# Designing a minibinder for phosphoglycerate mutase

The target is 2,3-bisphosphoglycerate-dependent phosphoglycerate mutase from Bacillales.

Target sequence: METNIYFIRHAHSPFIYGQERKRPLSKEGRESATKLVNSLQDISFDTVLSSPYTRSLQTLEGLIDPSKIIVKEDLRERTLKGNYKLPENEIELAIKKSFEDLDFRLEGGETVREAQCRSLPIIFKIIENPAFKNVAIGTHGNIMTCIMNYFDNSFGYTFWKSTEKPDTYKLTFNGYHLISVTKIKF

Starting binder: DLDKELEELIERKLEVAEKNEPGEKVKPEDKEKLLKLLRQIGEVLDKRGPSDMDVDGLLKKVDDNPNATKEDFNKVLNEMMGVGEKFQ

Modelled complex:
Amino acid sequence: METNIYFIRHAHSPFIYGQERKRPLSKEGRESATKLVNSLQDISFDTVLSSPYTRSLQTLEGLIDPSKIIVKEDLRERTLKGNYKLPENEIELAIKKSFEDLDFRLEGGETVREAQCRSLPIIFKIIENPAFKNVAIGTHGNIMTCIMNYFDNSFGYTFWKSTEKPDTYKLTFNGYHLISVTKIKF
Amino acid sequence: DLDKELEELIERKLEVAEKNEPGEKVKPEDKEKLLKLLRQIGEVLDKRGPSDMDVDGLLKKVDDNPNATKEDFNKVLNEMMGVGEKFQ
Repeated sequence: METNIYFIRHAHSPFIYGQERKRPLSKEGRESATKLVNSLQDISFDTVLSSPYTRSLQTLEGLIDPSKIIVKEDLRERTLKGNYKLPENEIELAIKKSFEDLDFRLEGGETVREAQCRSLPIIFKIIENPAFKNVAIGTHGNIMTCIMNYFDNSFGYTFWKSTEKPDTYKLTFNGYHLISVTKIKF
Repeated sequence: DLDKELEELIERKLEVAEKNEPGEKVKPEDKEKLLKLLRQIGEVLDKRGPSDMDVDGLLKKVDDNPNATKEDFNKVLNEMMGVGEKFQ
């Protein structure tokens, strides 16, 4: 049974430390999200899921009736570290290391394995439901990479670093086997 | 504990900033509150470990700007915490 999961990384949102859940899209982010959604209009989605974070929900505006979006806490971004300062280059090195050793984390953060454990049940329920042929999932760059890494270990730091805001990746499954990944241009 | 104190200070800073309209200069009374809260955040960060961060220099960028917006104060906090947009 073939299943297509369209992972949608949210559009640009100005970083506001302490407002991870609520920080909205920028004006440019809203414009690019509209273009992304328009490029997906010909796809009939059987269901649409999203991270509860505002920027993910705003990216999906126009795709489907908002009341029909299924919000899942476990699609939220991977937590990288606790509330302490760390130079940006050290945070990026930690992200790289976490995809080399799935049990690595900075203090106060999540490992890649922990992020997989909380998010993969959502993916398995989609794959196992024969009524779901095309599904859209609004989420974030790091958690998306964690999910993809489970199915194909080549998706790691380099892939994460290459992703843009917004982006869409179509994952095609045959049962539990990931058979292709396609970046959808818009 | 220091993590809880930091979290509370950050929440309070965000509450004061949100009383101001996007892109407009912050009200004088809120500017003074934001400067005080950011200084307190810097002090808590310094207690957590050695830092070469010039908190006074960072705060001066917004203190000396009579047109500083809430976005300018958000950028100072981001810099104090060392986290940027590319990781989110």

However plausible they look, all structures and binding effects here are computed, not measured.

## The binder's first two helices and its tail

Trial 1. What does L14H/G49E do to the starting binder?

Prediction: Predicted affinity increases, and this design becomes the reference, the best so far, on which the next trial builds. In helix 1, Leu14 rests against target Gly18 and Gln19; His14 keeps the Gln19 contact and hydrogen-bonds to the target's Tyr17 backbone. Binder loop position 49 makes no lasting contact either way, so the new bond may matter, but neither mutation is tested alone.

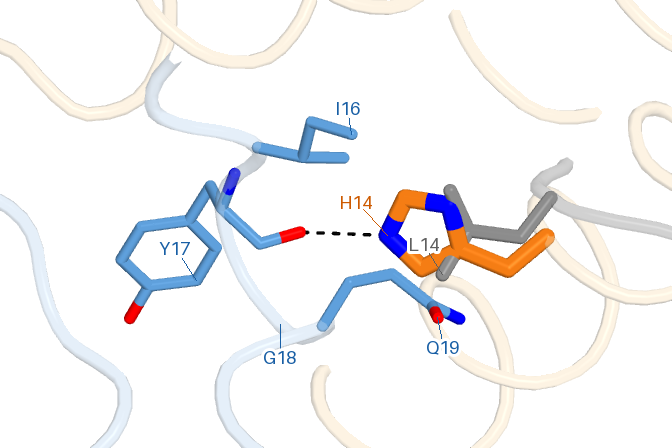
L14H beside target Tyr17, Gly18 and Gln19, with the old side chain gray, the new one orange and target residues blue. Dashes in these pictures mark polar contacts in a single prediction; the text follows the consensus of the predictions, so the two can differ.

Trial 2. How does L6K/F87N compare with the reference?

Prediction: The pair is predicted to be harmful and is dropped. Helix 1 loses Leu6's contact with target Asn83, and Lys6 only grazes target Tyr17. In the tail, the binder's C-terminal loop, Phe87 lies against target Glu88, Ile91 and Ile95, whereas Asn87 meets target Arg23 and Lys165 as the binder shifts. Either loss could be responsible.

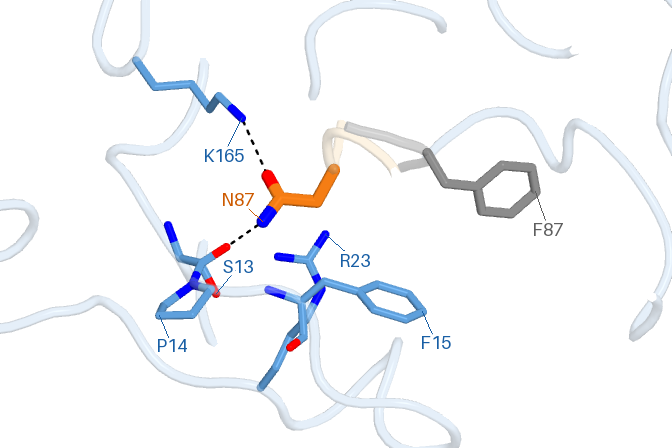
F87N near target Phe15, Arg23 and Lys165, with the old binder overlaid on the new pose.

Trial 3. What follows from L45E in helix 2?

Prediction: Predicted affinity increases, and Glu45 joins the reference. Leucine hardly reaches target Lys85, while glutamate lies against it and forms a salt bridge. Pairing opposite charges probably explains the gain.

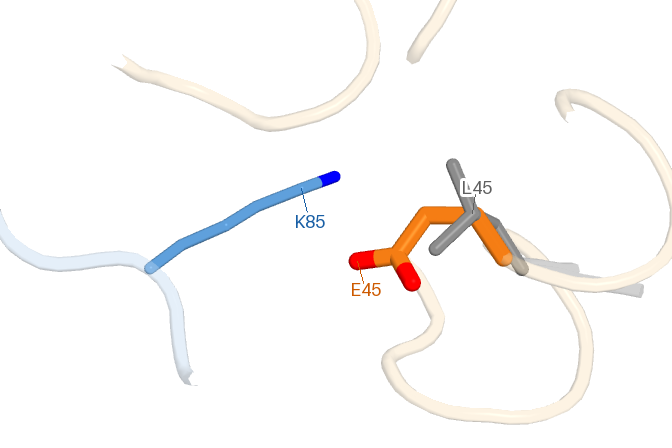
L45E beside target Lys85, with the old binder overlaid on the new pose.

Trial 4. What about E49H, in the loop after helix 2?

Prediction: It is predicted to be harmful, so Glu49 stays. In the current reference, Glu49 contacts target Tyr84 and Lys85 and hydrogen-bonds to the latter's backbone. Histidine keeps none of this, suggesting that a carboxylate better suits that backbone.

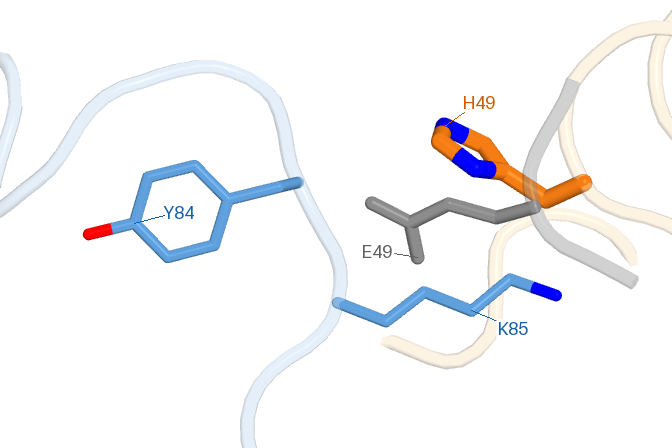
E49H beside target Tyr84 and Lys85.

## Around target Tyr17 and Glu88

Trial 5. How does N74Q in helix 4 fare?

Prediction: Predicted affinity decreases sharply, and Asn74 stays. Both amides touch target Ile16, so the contacts do not explain why one extra methylene costs so much.

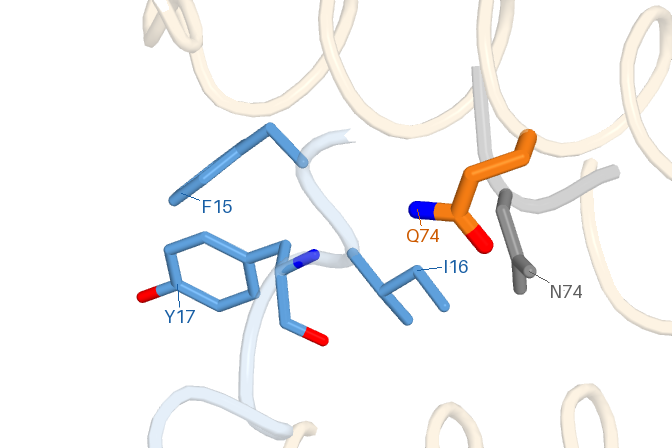
N74Q beside target Phe15, Ile16 and Tyr17.

Trial 6. What does G84W do in the tail?

Prediction: It is predicted to be harmless, but brings no gain and is not kept. Gly84 only brushes target Phe15 and Glu88. Tryptophan leans on Glu88 and hydrogen-bonds to the target's Leu86 backbone, so added contacts need not improve a design.

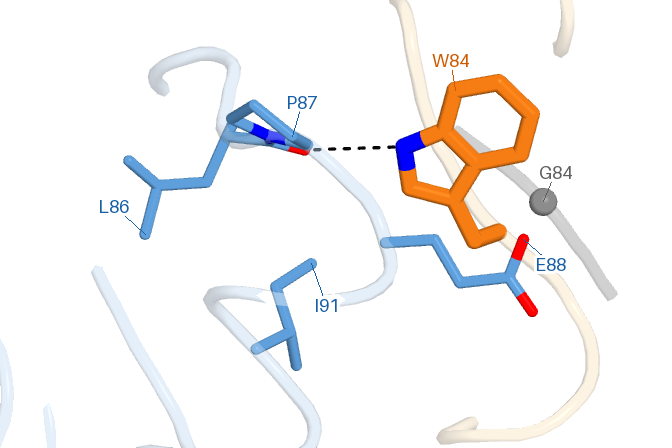
G84W near target Leu86, Glu88 and Ile91.

Trial 7. What is the effect of K86I/Q88M, also in the tail?

Prediction: Predicted affinity is about unchanged, and the reference stands. Ile86 trades lysine's salt bridge with target Glu92 for contact with target Glu88. Binder residue 88 moves from target Phe15 to Arg23, keeping its backbone bond to target Lys165. These exchanges may balance out.

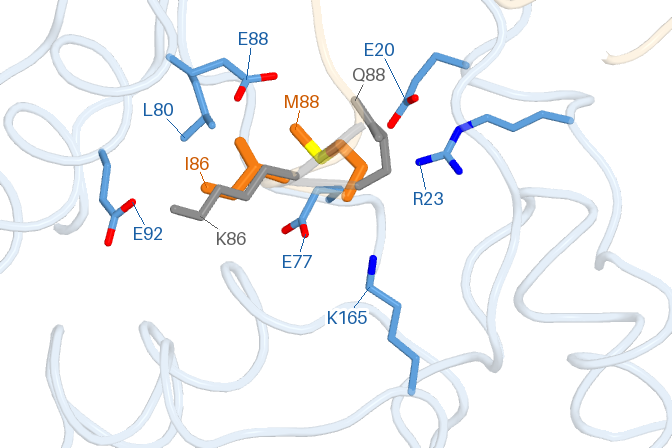
K86I/Q88M near target Arg23, Glu88, Glu92 and Lys165.

Trial 8. How does the binder respond to F87K?

Prediction: The mutation is predicted to be harmless, though it is not adopted. Phe87 covers a largely hydrophobic target patch of Ile91, Ile95 and Trp160, bordered by Glu88 and Glu92. Lys87 makes only glancing contacts, but the binder shifts and its Gln88 reaches target Glu77 and Leu80, perhaps compensating.

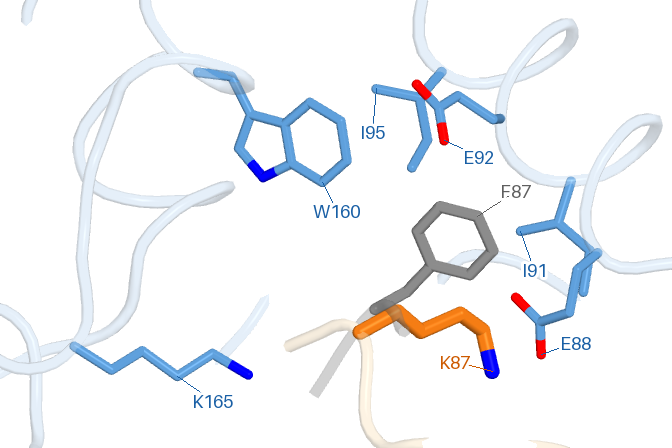
F87K near target Ile91, Ile95, Trp160 and Lys165.

Trial 9. What happens with M81V in helix 4?

Prediction: Predicted affinity decreases greatly, so Met81 remains. Both side chains touch target Tyr17, leaving the loss unexplained by contacts alone. Short, branched valine may fit the ring less well or favor the helix less.

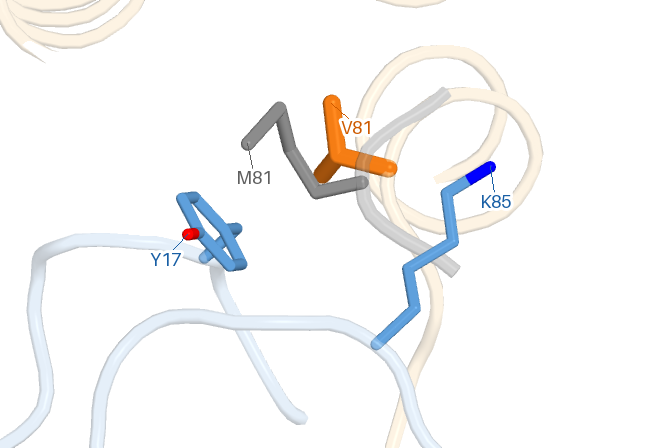
M81V near target Tyr17 and Lys85.

Trial 10. How does H14N/E85Q compare?

Prediction: This pair is predicted to be very harmful and is discarded. Asn14 hydrogen-bonds to target Gln19 in place of histidine's bond to the Tyr17 backbone. In the tail, Gln85 keeps glutamate's contact with target Phe15 and adds Ile91. The binder shifts and its Glu45 no longer lies against target Lys85, so the cost may be spread over several sites.

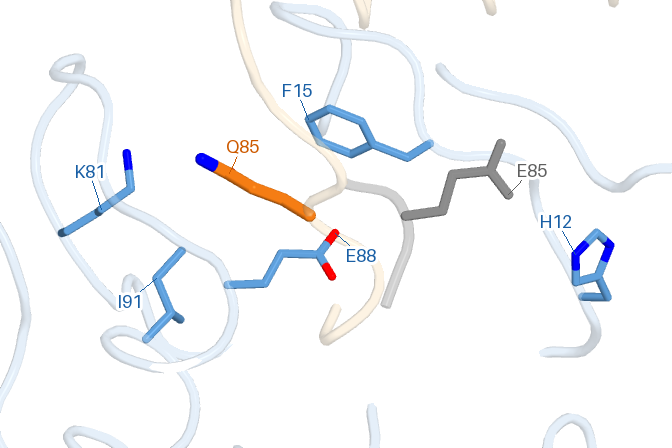
E85Q near target His12, Phe15 and Ile91.

Trial 11. What does V83Y/F87D do in the tail?

Prediction: Predicted affinity increases, and both mutations enter the reference. Val83 touches target Phe15; the larger Tyr83 also reaches target Tyr17 and Lys81, hydrogen-bonding to the lysine. As the binder repositions, Asp87 gives up the hydrophobic patch for salt bridges with target Arg23 and Lys165. Both changes make chemical sense, but their contributions cannot be separated.

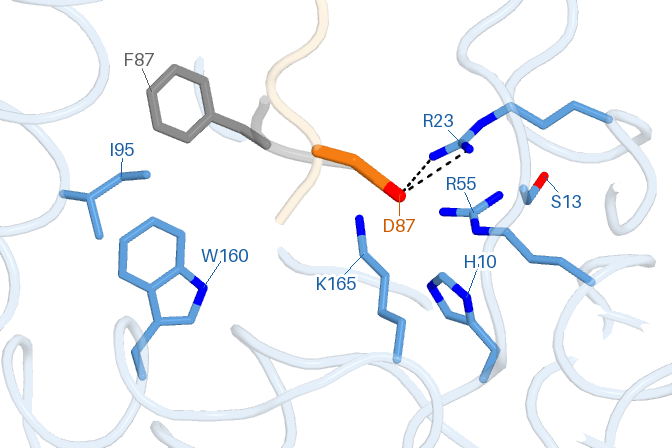
F87D near target Arg23, Ile95, Trp160 and Lys165.

Trial 12. What comes of M80D/G84R?

Prediction: Predicted affinity decreases steeply, and neither mutation is kept. In the reference, Met80 in helix 4 skims target Lys85, and the Gly84 backbone hydrogen-bonds to target Glu88. The variant cannot be placed reliably on the target, so its contacts offer no explanation.

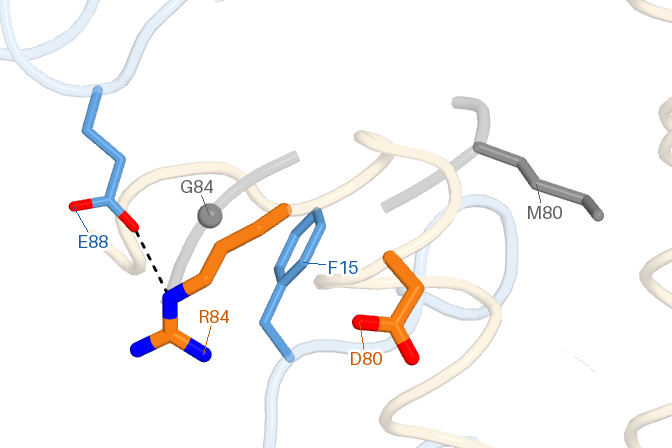
M80D/G84R with target Phe15 and Glu88.

Trial 13. How does N78W in helix 4 fare?

Prediction: It is predicted to be very harmful, so Asn78 stays. The asparagine rests on target Phe15 and hydrogen-bonds to the backbone of both Phe15 and Tyr17. The variant's placement is uncertain, but a bulky indole probably cannot reproduce the small amide's bonds.

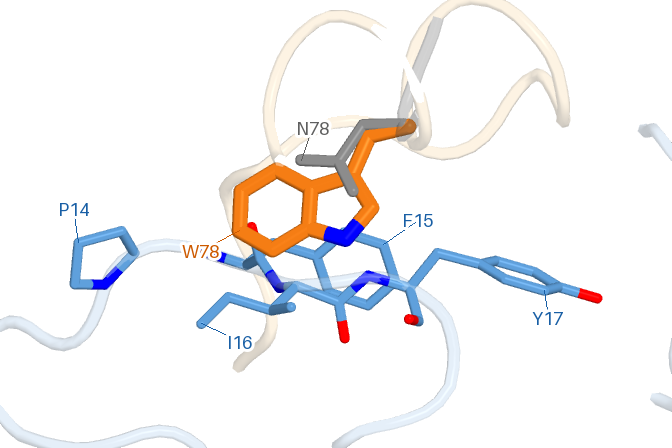
N78W near target Phe15 and Tyr17, with the variant overlaid on the earlier design's pose.

## The target's hydrophobic patch and nearby loops

Trial 14. What is the result of Y83V/D87Y?

Prediction: Predicted affinity decreases, leaving the reference as it is. Val83 still touches target Phe15 and Tyr17 but loses Lys81. Tyr87 covers the hydrophobic patch and bonds to the target's Glu88 backbone, giving up aspartate's salt bridges. Regaining the patch apparently does not repay the combined losses.

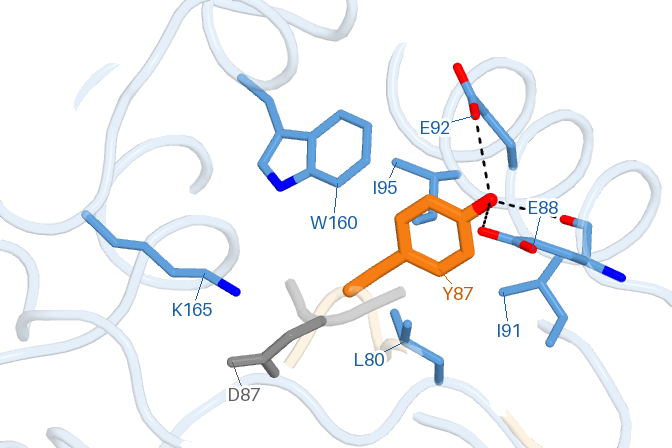
D87Y near target Glu88, Ile91, Ile95, Trp160 and Lys165.

Trial 15. And H14N/Y83V?

Prediction: The combination is predicted to be very harmful and is set aside. Asn14 touches target Gln19 without bonding to Tyr17, Val83 again loses target Lys81, and binder Gly84 loses its bond to target Glu88. Both trials containing H14N fare badly, which suggests that His14 matters without isolating its role.

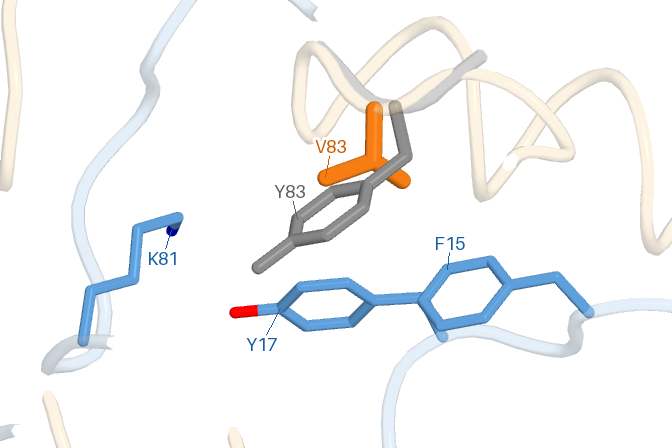
Y83V beside target Phe15, Tyr17 and Lys81.

Trial 16. What does Q88F do at the tail's tip?

Prediction: It is predicted to be helpful and joins the reference. Gln88 has a hydrogen-bond network with target Arg9, Arg78, Gly141 and Asn142. Phe88 gives this up, keeps contact with target Leu80 and Trp160, and adds Glu88, Ile91, Glu92 and Ile95. Binder Asp87 also gains contacts with target Arg23 and Lys165. The likely advantage is that the tail now serves both the hydrophobic patch and the positive site.

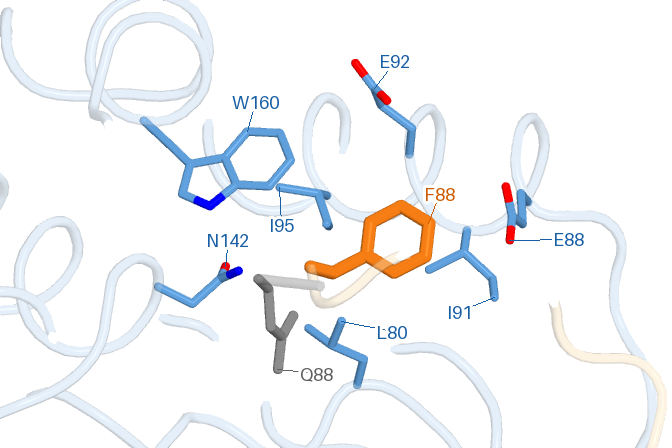
Q88F near target Leu80, Ile91, Ile95, Asn142 and Trp160.

Trial 17. What happens with R48N in helix 2?

Prediction: Predicted affinity decreases sharply, and Arg48 is retained. Arginine hydrogen-bonds to the target's Asn83 backbone, which asparagine seems too short to reach. The binder shifts, and although its Lys86 gains contact with target Glu88, its Glu49 loses target Tyr84 and the bond to the Lys85 backbone.

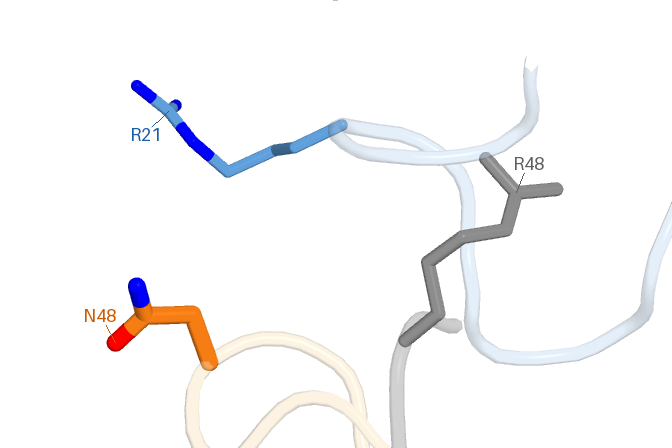
R48N with target Arg21, the old binder overlaid on the new pose.

Trial 18. How does G84N compare with the reference?

Prediction: It is predicted to be harmful, so Gly84 stays. Asn84 touches target Glu88 but lacks glycine's backbone hydrogen bond to it. That loss may explain the result, since tryptophan is tolerated here in an earlier reference without the bond.

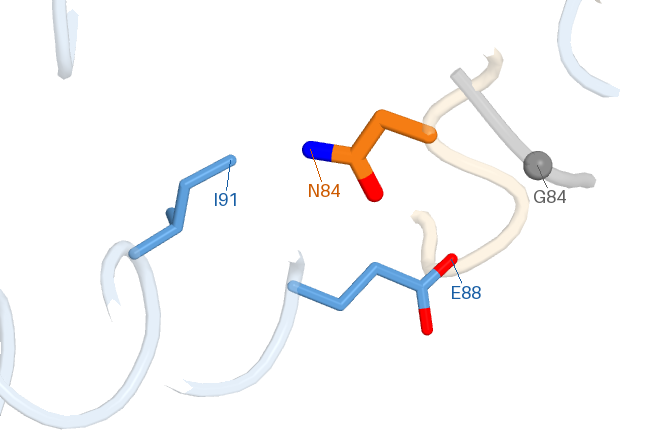
G84N beside target Glu88 and Ile91.

## The whole interface

The best design comes from trial 16 and carries L14H/L45E/G49E/V83Y/F87D/Q88F. Its predicted affinity is far above the starting binder's, and its interface is modelled with confidence.

Final binder: DLDKELEELIERKHEVAEKNEPGEKVKPEDKEKLLKLLRQIGEVEDKREPSDMDVDGLLKKVDDNPNATKEDFNKVLNEMMGYGEKDF

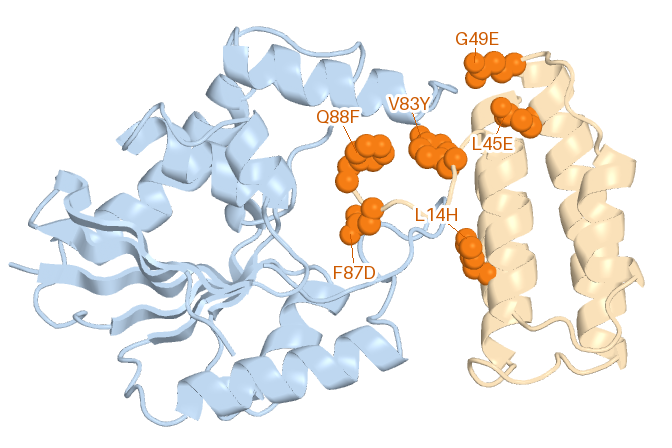
The final complex, with the target pale blue, the binder pale orange and side chains that differ from the start as orange spheres.

Along the target loop from Phe15 to Gln19, the predictions favor binder side chains that hydrogen-bond to the backbone, His14 and Asn78, with the short amide Asn74 beside target Ile16. Binder Ile10, Leu77, Met81 and Tyr83 offer nonpolar surfaces to target Tyr17, and Tyr83 also bonds to target Lys81. Target Asn83 to Lys85 suits a long hydrogen-bond donor, binder Arg48, and the carboxylates of binder Glu45 and Glu49.

In the tail, the favored arrangement is glycine at 84, an acid at 87 facing target Arg23 and Lys165, and an aromatic ring at 88 on the hydrophobic patch. The predictions argue against enlarging binder Asn74 or Asn78, shortening Arg48 or Met81, and placing histidine at 49.